# A nanobody at the N-terminal face of cytidine deaminase

The most distinctive residue of this site on cytidine deaminase is the methionine that opens the chain, offering a flexible nonpolar side chain and backbone groups for hydrogen bonding. Nearby lie leucine, isoleucine and alanine, among several acidic residues. None of the binders described here was made or assayed, so every structure and binding effect is a prediction.

Target sequence: MIDWEKLISAARAVRENAYARFSNFKVGAAILSADGRVFTGCNVENSSYGLTICAERAALFKAVSEGAKDIIALALFTDSAPPARPCGACRQVLFEFNPDLEIVSANLSGNVDKFKLSDIFPEGFRLV

Starting nanobody: EVQLVESGGGLVQAGGSLRLSCVASGILVEDTALAWYRQPPGNERDWVATINSQQTYQADSVKGRFTVSRDNAKNTLYLQMNSLEPEDTATYYCWDMNQDIWGQGTLVTVSS

Numbering runs sequentially along each chain, without an antibody scheme. Replacements always refer to the binder, and each mutant was built on and compared with the parent, the best design up to that point.

In the starting model, the binder's CDR1 and CDR3 loops met the target's N-terminus, and CDR2 reached target Ala34, Ile72 and Glu102. In the framework, Tyr37 and Trp47 hydrogen-bonded to the backbone of target Asp35 and Ala34, respectively, and Asp60 formed a salt bridge with target Lys69.

## The N-terminus and the Ala34 loop

Following Asp31Gly + Thr50Ile, the target was predicted to be bound far worse than by the parent. Asp31 in CDR1 had made a backbone hydrogen bond with target Met1, while Thr50 in CDR2 lay against target Ala34 and bonded to its backbone. The mutant could not be placed reliably. Glycine may have loosened CDR1, and isoleucine lacks threonine's hydroxyl, but the two effects were not separable.

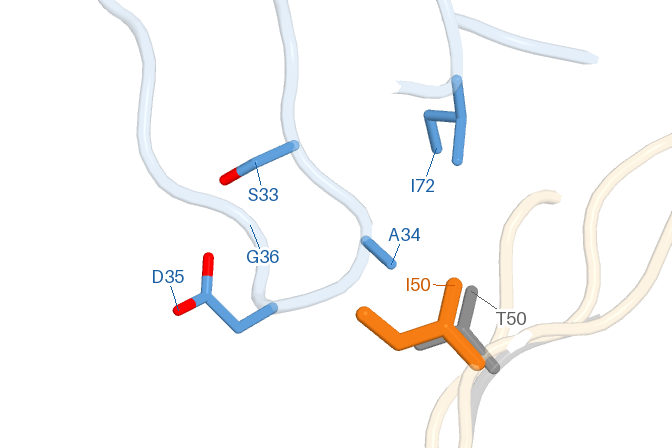
Thr50Ile overlaid on the parent's pose near target Ala34 and Asp35, with the old side chain gray, the new one orange and target residues blue. Throughout, dashed lines are the polar contacts of just the one model drawn; a bond that most other predictions lack is treated as absent in the text.

The Thr32Ile + Tyr57Lys mutant's predicted affinity decreased sharply. Thr32 in CDR1 had only grazed target Met1, whereas Tyr57 in CDR2 had covered target Ala34 and Ile72 and hydrogen-bonded to the target's Asn98. No dependable binding geometry emerged. Trading a broad ring for a flexible, charged chain on that nonpolar patch was a plausible cause.

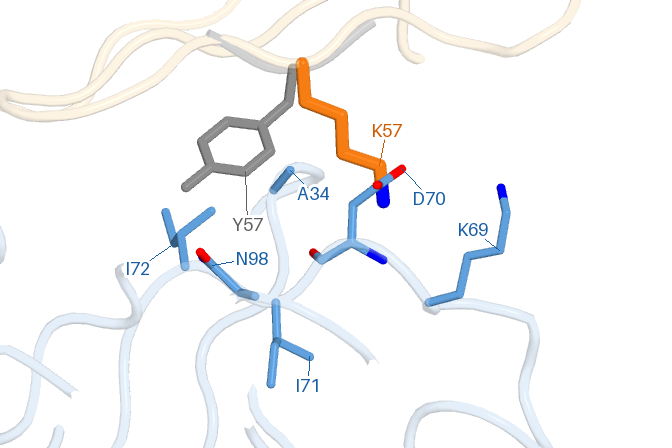
Tyr57Lys overlaid on the parent's pose, with target Ala34, Ile72 and Asn98.

The outcome of Thr32Val + Asn98Lys for engagement of the target was a large predicted loss. The binder's Asn98, in CDR3, had hydrogen-bonded to the backbone of target Met1 and Asp3. Lysine might seem suited to a neighboring aspartate, but it cannot reproduce an amide's bonding pattern. With the pose unresolved and position 32 also changed, this remained conjecture.

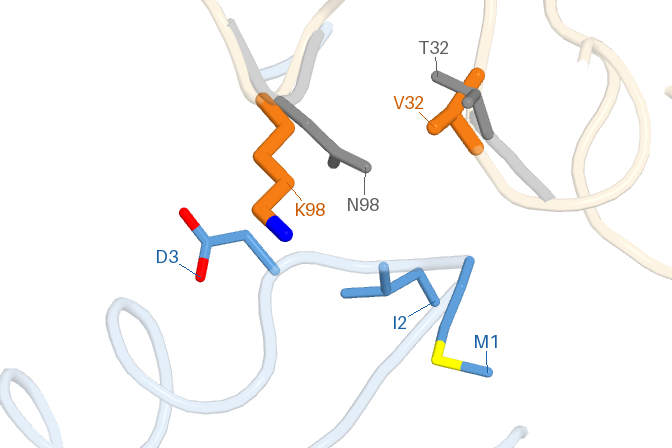
Asn98Lys and Thr32Val overlaid on the parent's pose, beside target Met1, Ile2 and Asp3.

## CDR2 and its neighbors around Ile72 and Glu102

After Asn52Tyr, the target was expected to be bound better than by the parent. In CDR2, Asn52 had touched target Ile2 and hydrogen-bonded to Glu102. Tyrosine kept both interactions and spread across target Met1, Ile72 and Glu102, while binder Met97 gained contact with target Gly36. A ring tipped with a hydroxyl apparently suited a spot where nonpolar side chains adjoin a carboxylate. This mutant became the parent.

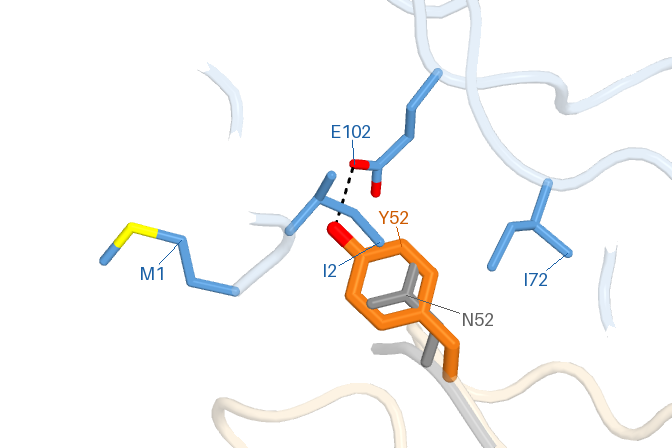
Asn52Tyr among target Met1, Ile2, Ile72 and Glu102.

The computed affinity of Tyr57Trp + Asn98Tyr increased. Trp57 covered target Ala34, Asp70 and Ile72 as tyrosine had, but gave up the hydrogen bond to the target's Asn98, which binder Gln55 now supplied. Tyr98 exchanged the backbone bonds to the N-terminus for packing along target Met1, Ile2 and Asp3, and binder Ala33 gained a backbone bond with Met1. Larger rings may have buried more surface, though neither could be credited alone. Both were carried forward.

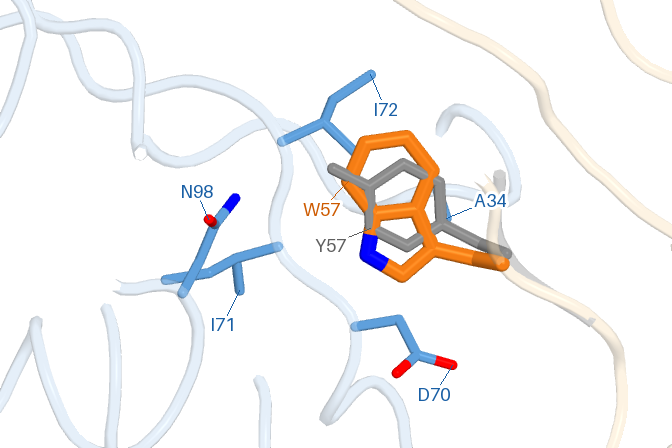
Tyr57Trp beside target Ala34, Asp70, Ile72 and Asn98.

For target engagement, Thr50Asn + Tyr52Met brought a large predicted loss. The model no longer settled on a trustworthy complex. Methionine could not provide Tyr52's hydrogen bond to target Glu102, and asparagine, though polar, might not match threonine's fit against target Ala34.

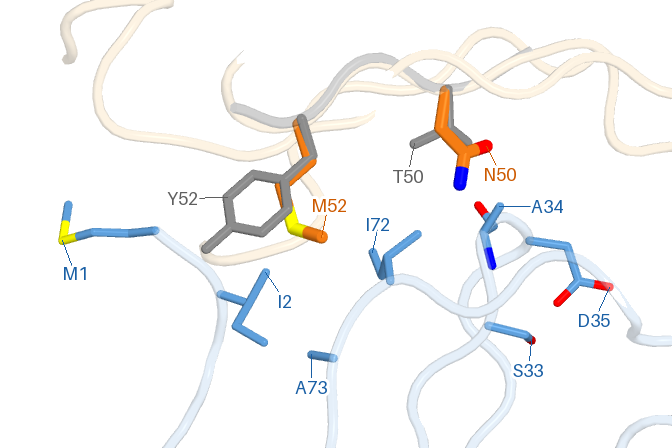
Tyr52Met and Thr50Asn overlaid on the parent's pose, near target Ile2, Ala34 and Ile72.

Following Ala33Ser + Gln55Asn, modelled binding was weaker than the parent's. Ser33 in CDR1 still bonded to the backbone of target Met1, though no longer backbone to backbone. The shorter Asn55 lost the bond to the target's Asn98 and merely brushed Asp100, and binder Met97 left target Gly36. Either replacement could have been responsible.

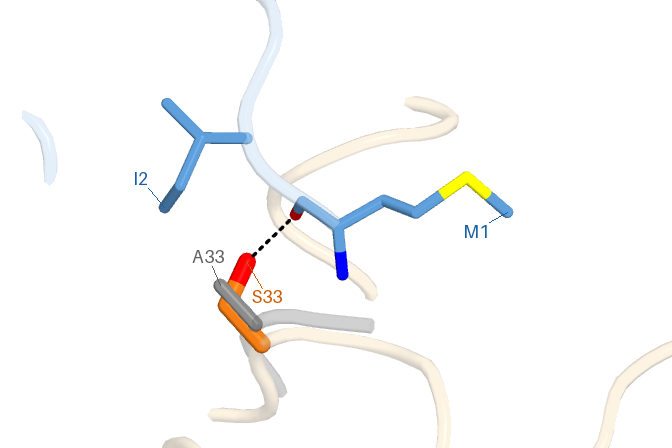
Ala33Ser next to target Met1 and Ile2.

The Ala33Gln + Tyr52Asp mutant's predicted affinity fell steeply. Its position on the target was uncertain. Aspartate removed the ring that had covered target Ile2 and Ile72 and would probably have faced the like-charged Glu102, while glutamine added bulk beside target Met1.

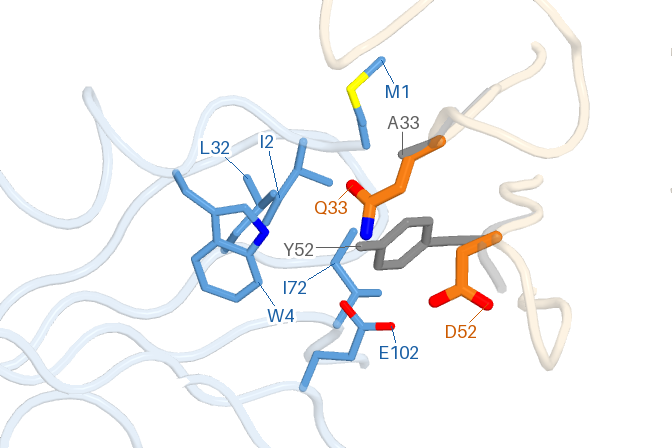
Tyr52Asp and Ala33Gln overlaid on the parent's pose, with target Met1, Ile2, Ile72 and Glu102.

The computed outcome of Tyr52Glu + Ser53Asp was a large loss of engagement. Both new CDR2 carboxylates lay close to target Glu102, and the binder shifted. Binder Asp31 and Ala33 lost their backbone bonds with target Met1, and the framework salt bridge to target Lys69 broke. A new salt bridge from Asp53 to target Lys116 and fresh CDR3 packing did not compensate, probably because of charge repulsion and the missing ring.

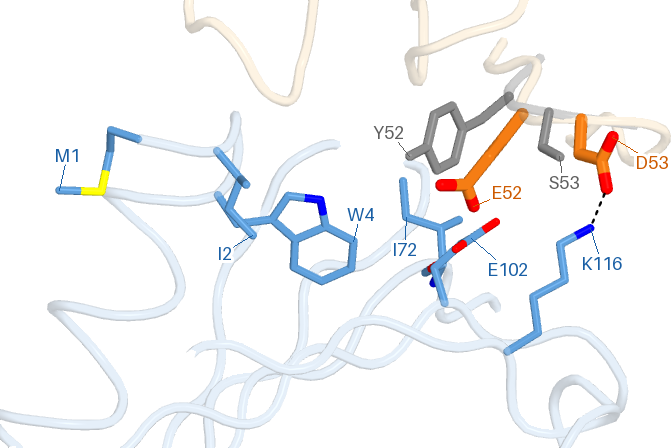
Tyr52Glu and Ser53Asp with target Ile2, Ile72, Glu102 and Lys116.

## CDR3 and the surface around Ala34 and Gly36

With Met97Thr, the target was predicted to be bound worse than by the parent. Met97 in CDR3 had rested on target Ala34 and Gly36, whereas threonine held no lasting contact, presumably being too short. Binder Ala33 and Tyr52 also lost their interactions with target Met1.

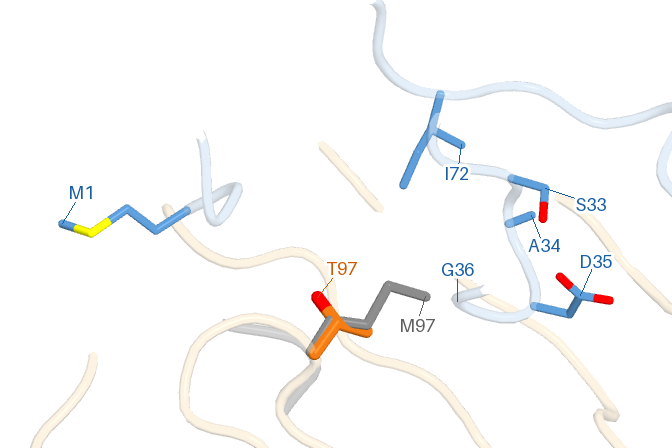
Met97Thr near target Ala34, Gly36 and Ile72.

The expected affinity of Thr50Lys + Trp57Ala dropped greatly. No convincing complex was found. Both positions had contacted target Ala34, so the pair removed a broad nonpolar cover while introducing a long, charged chain where a small one had fitted.

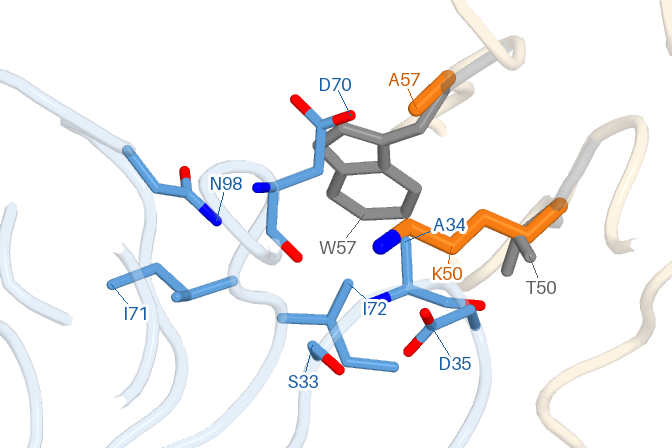
Thr50Lys and Trp57Ala overlaid on the parent's pose, around target Ala34, Asp70 and Ile72.

The outcome of Met97His was a large predicted loss of engagement. Histidine did reach the target, but at Ile2 and Leu32 instead of Ala34 and Gly36, and binder Ala33 and Tyr52 again parted from target Met1. Together with the threonine result, this suggested that position 97 needed a long, flexible, nonpolar chain that neither a short branch nor a polar ring could imitate.

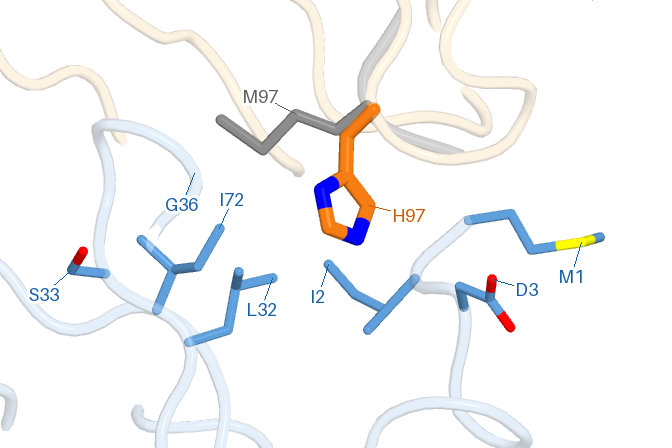
Met97His with target Ile2, Leu32 and Gly36.

Following Thr50Ala + Tyr98Phe, computed binding was worse than the parent's. Ala50 still touched target Ala34 but could not hydrogen-bond to it. Phe98 moved from target Met1 and Asp3 toward Trp4 and Leu32. Binder Tyr52 also gained contact with Trp4, while it, Asp31 and Ala33 all lost their hold on Met1. Each replacement removed a hydroxyl, and either could have prompted the rearrangement.

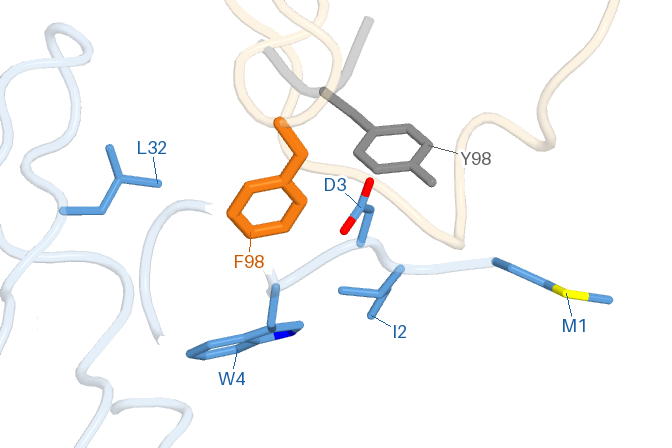
Tyr98Phe beside target Met1, Ile2, Asp3, Trp4 and Leu32.

## The Met1 end of the site and the CDR2 edge

The Thr32Ser + Gln55Asn mutant's predicted affinity was roughly maintained, and the parent was kept. Ser32, like threonine, only skimmed target Met1, and Asn55 again lost the bond to the target's Asn98. That bond therefore looked dispensable, which cast suspicion on Ala33Ser in the earlier pair. Binder Met97 gained target Ile72, while Ala33 and Tyr52 lost their Met1 interactions, so those losses probably did not by themselves explain the results at position 97.

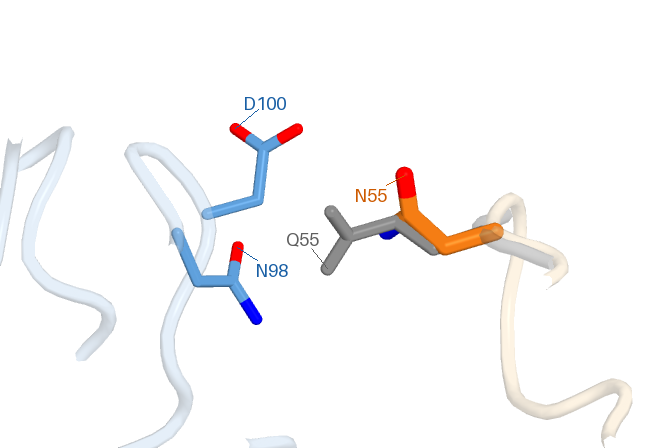
Gln55Asn near target Asn98 and Asp100.

The modelled outcome of Ala33Val was essentially no change in engagement. Valine reached target Ile72, but the backbone bond from position 33 to target Met1 disappeared, as did Tyr52's contact with Met1. Gain and loss may have cancelled, and the parent stayed.

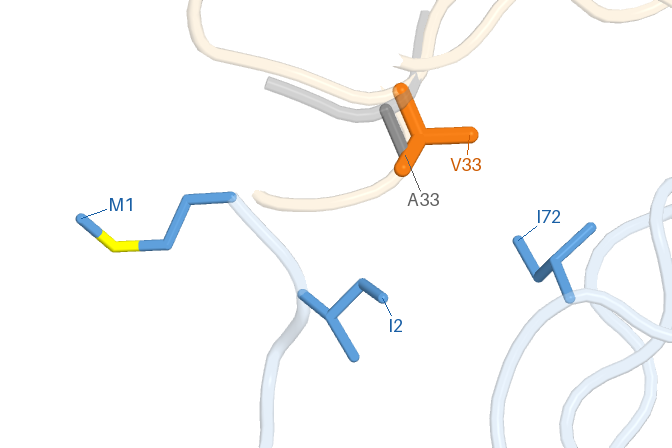
Ala33Val with target Met1, Ile2 and Ile72.

After Thr50Phe + Tyr98Leu, the target was predicted to be bound far worse than by the parent. The binder could not be positioned with confidence. Phenylalanine may have crowded target Ala34 while forfeiting the hydrogen bond, and leucine offered the target's N-terminus a smaller surface than tyrosine.

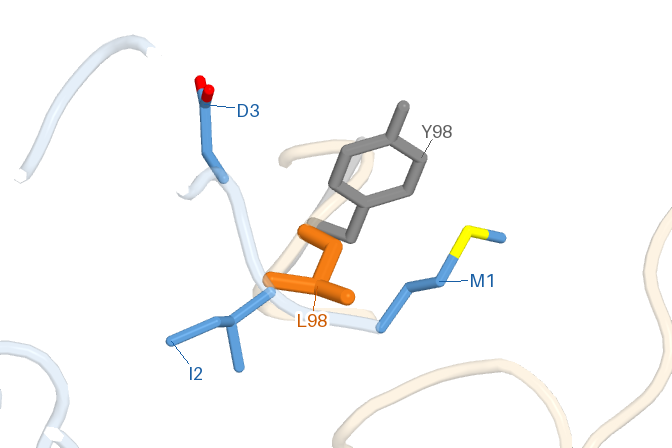
Tyr98Leu overlaid on the parent's pose, next to target Met1, Ile2 and Asp3.

The predicted affinity of Thr32Ala + Ala33Val increased. Since Ala33Val alone had been neutral, Ala32 appeared to make the difference, at least alongside valine. The contacts did not explain why: Ala32 only grazed target Met1, and Val33 lay lightly against Met1, Ile2 and Ile72. Binder Met97 gained Ile72 and Tyr52 lost Met1, but both shifts had also occurred in a neutral mutant. The pair was carried forward.

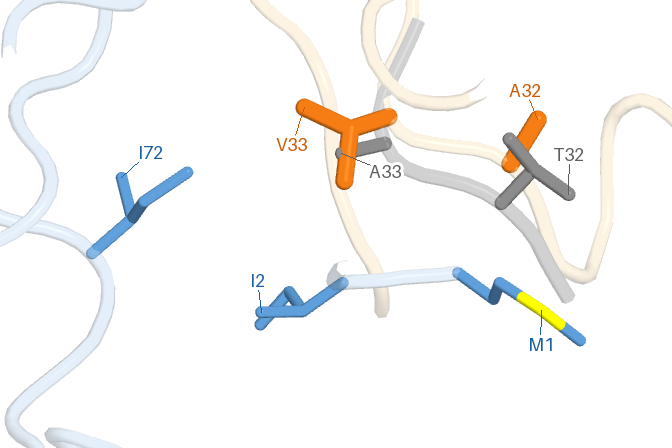
Ala33Val and Thr32Ala beside target Met1, Ile2 and Ile72.

For target engagement, Gln58Tyr produced no appreciable predicted change. Both side chains at this CDR2 position had only marginal contact with target Asp70, so the ring probably had little to bury. The parent was retained.

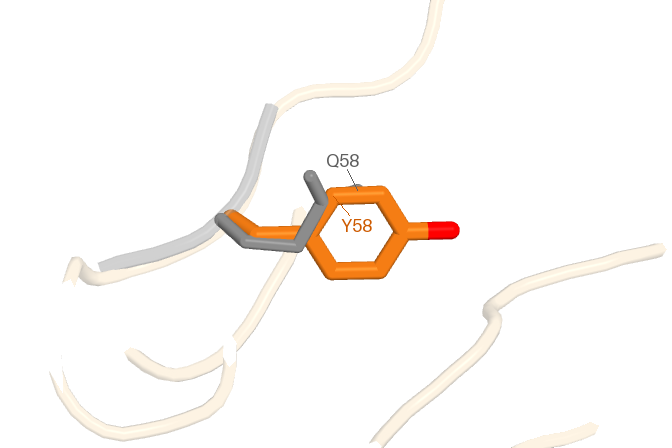
Gln58Tyr, with no target residue close enough to be drawn.

## The complete interface

The best design overall carried Thr32Ala + Ala33Val + Asn52Tyr + Tyr57Trp + Asn98Tyr. It was predicted to bind far better than the starting nanobody, with a confidently modelled interface.

Final nanobody: EVQLVESGGGLVQAGGSLRLSCVASGILVEDAVLAWYRQPPGNERDWVATIYSQQTWQADSVKGRFTVSRDNAKNTLYLQMNSLEPEDTATYYCWDMYQDIWGQGTLVTVSS

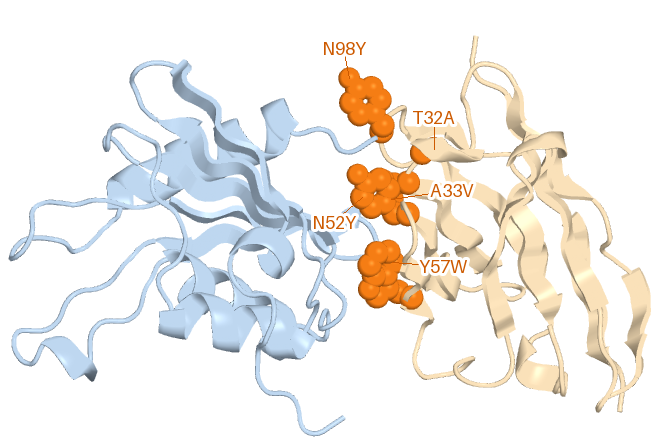
The whole final complex, with the target pale blue, the binder pale orange and the side chains that differ from the start as orange spheres.

The predictions favored aromatic and nonpolar cover over the target's N-terminus, Ala34 and Ile72, combined with a few well-placed hydrogen bonds. The clearest single preferences were tyrosine at binder position 52, lying on target Ile2 and bonding to Glu102, and methionine at 97, spanning target Leu32, Gly36 and Ile72. Trp57 over target Ala34, Asp70 and Ile72 and Tyr98 against Met1 and Asp3 were favored as a pair, as were the small nonpolar Ala32 and Val33.

Binder Thr50 seemed worth keeping for its compact shape and its bond to the target's Ala34 backbone. Every mutant that changed it fared worse, although each carried a second replacement. Asp31's backbone bond to target Met1 persisted in the final model, along with the contacts of binder Tyr37, Trp47 and Trp95 around target Ala34 to Gly36 and the salt bridge from Asp60 to target Lys69. Binder positions 55 and 58 appeared more tolerant.

The predictions argued against acidic side chains facing target Glu102 and against short or polar substitutes for Met97. Less directly, they disfavored giving up the rings at 52, 57 and 98, or placing lysine at 50, 57 or 98 merely because target aspartates lay nearby.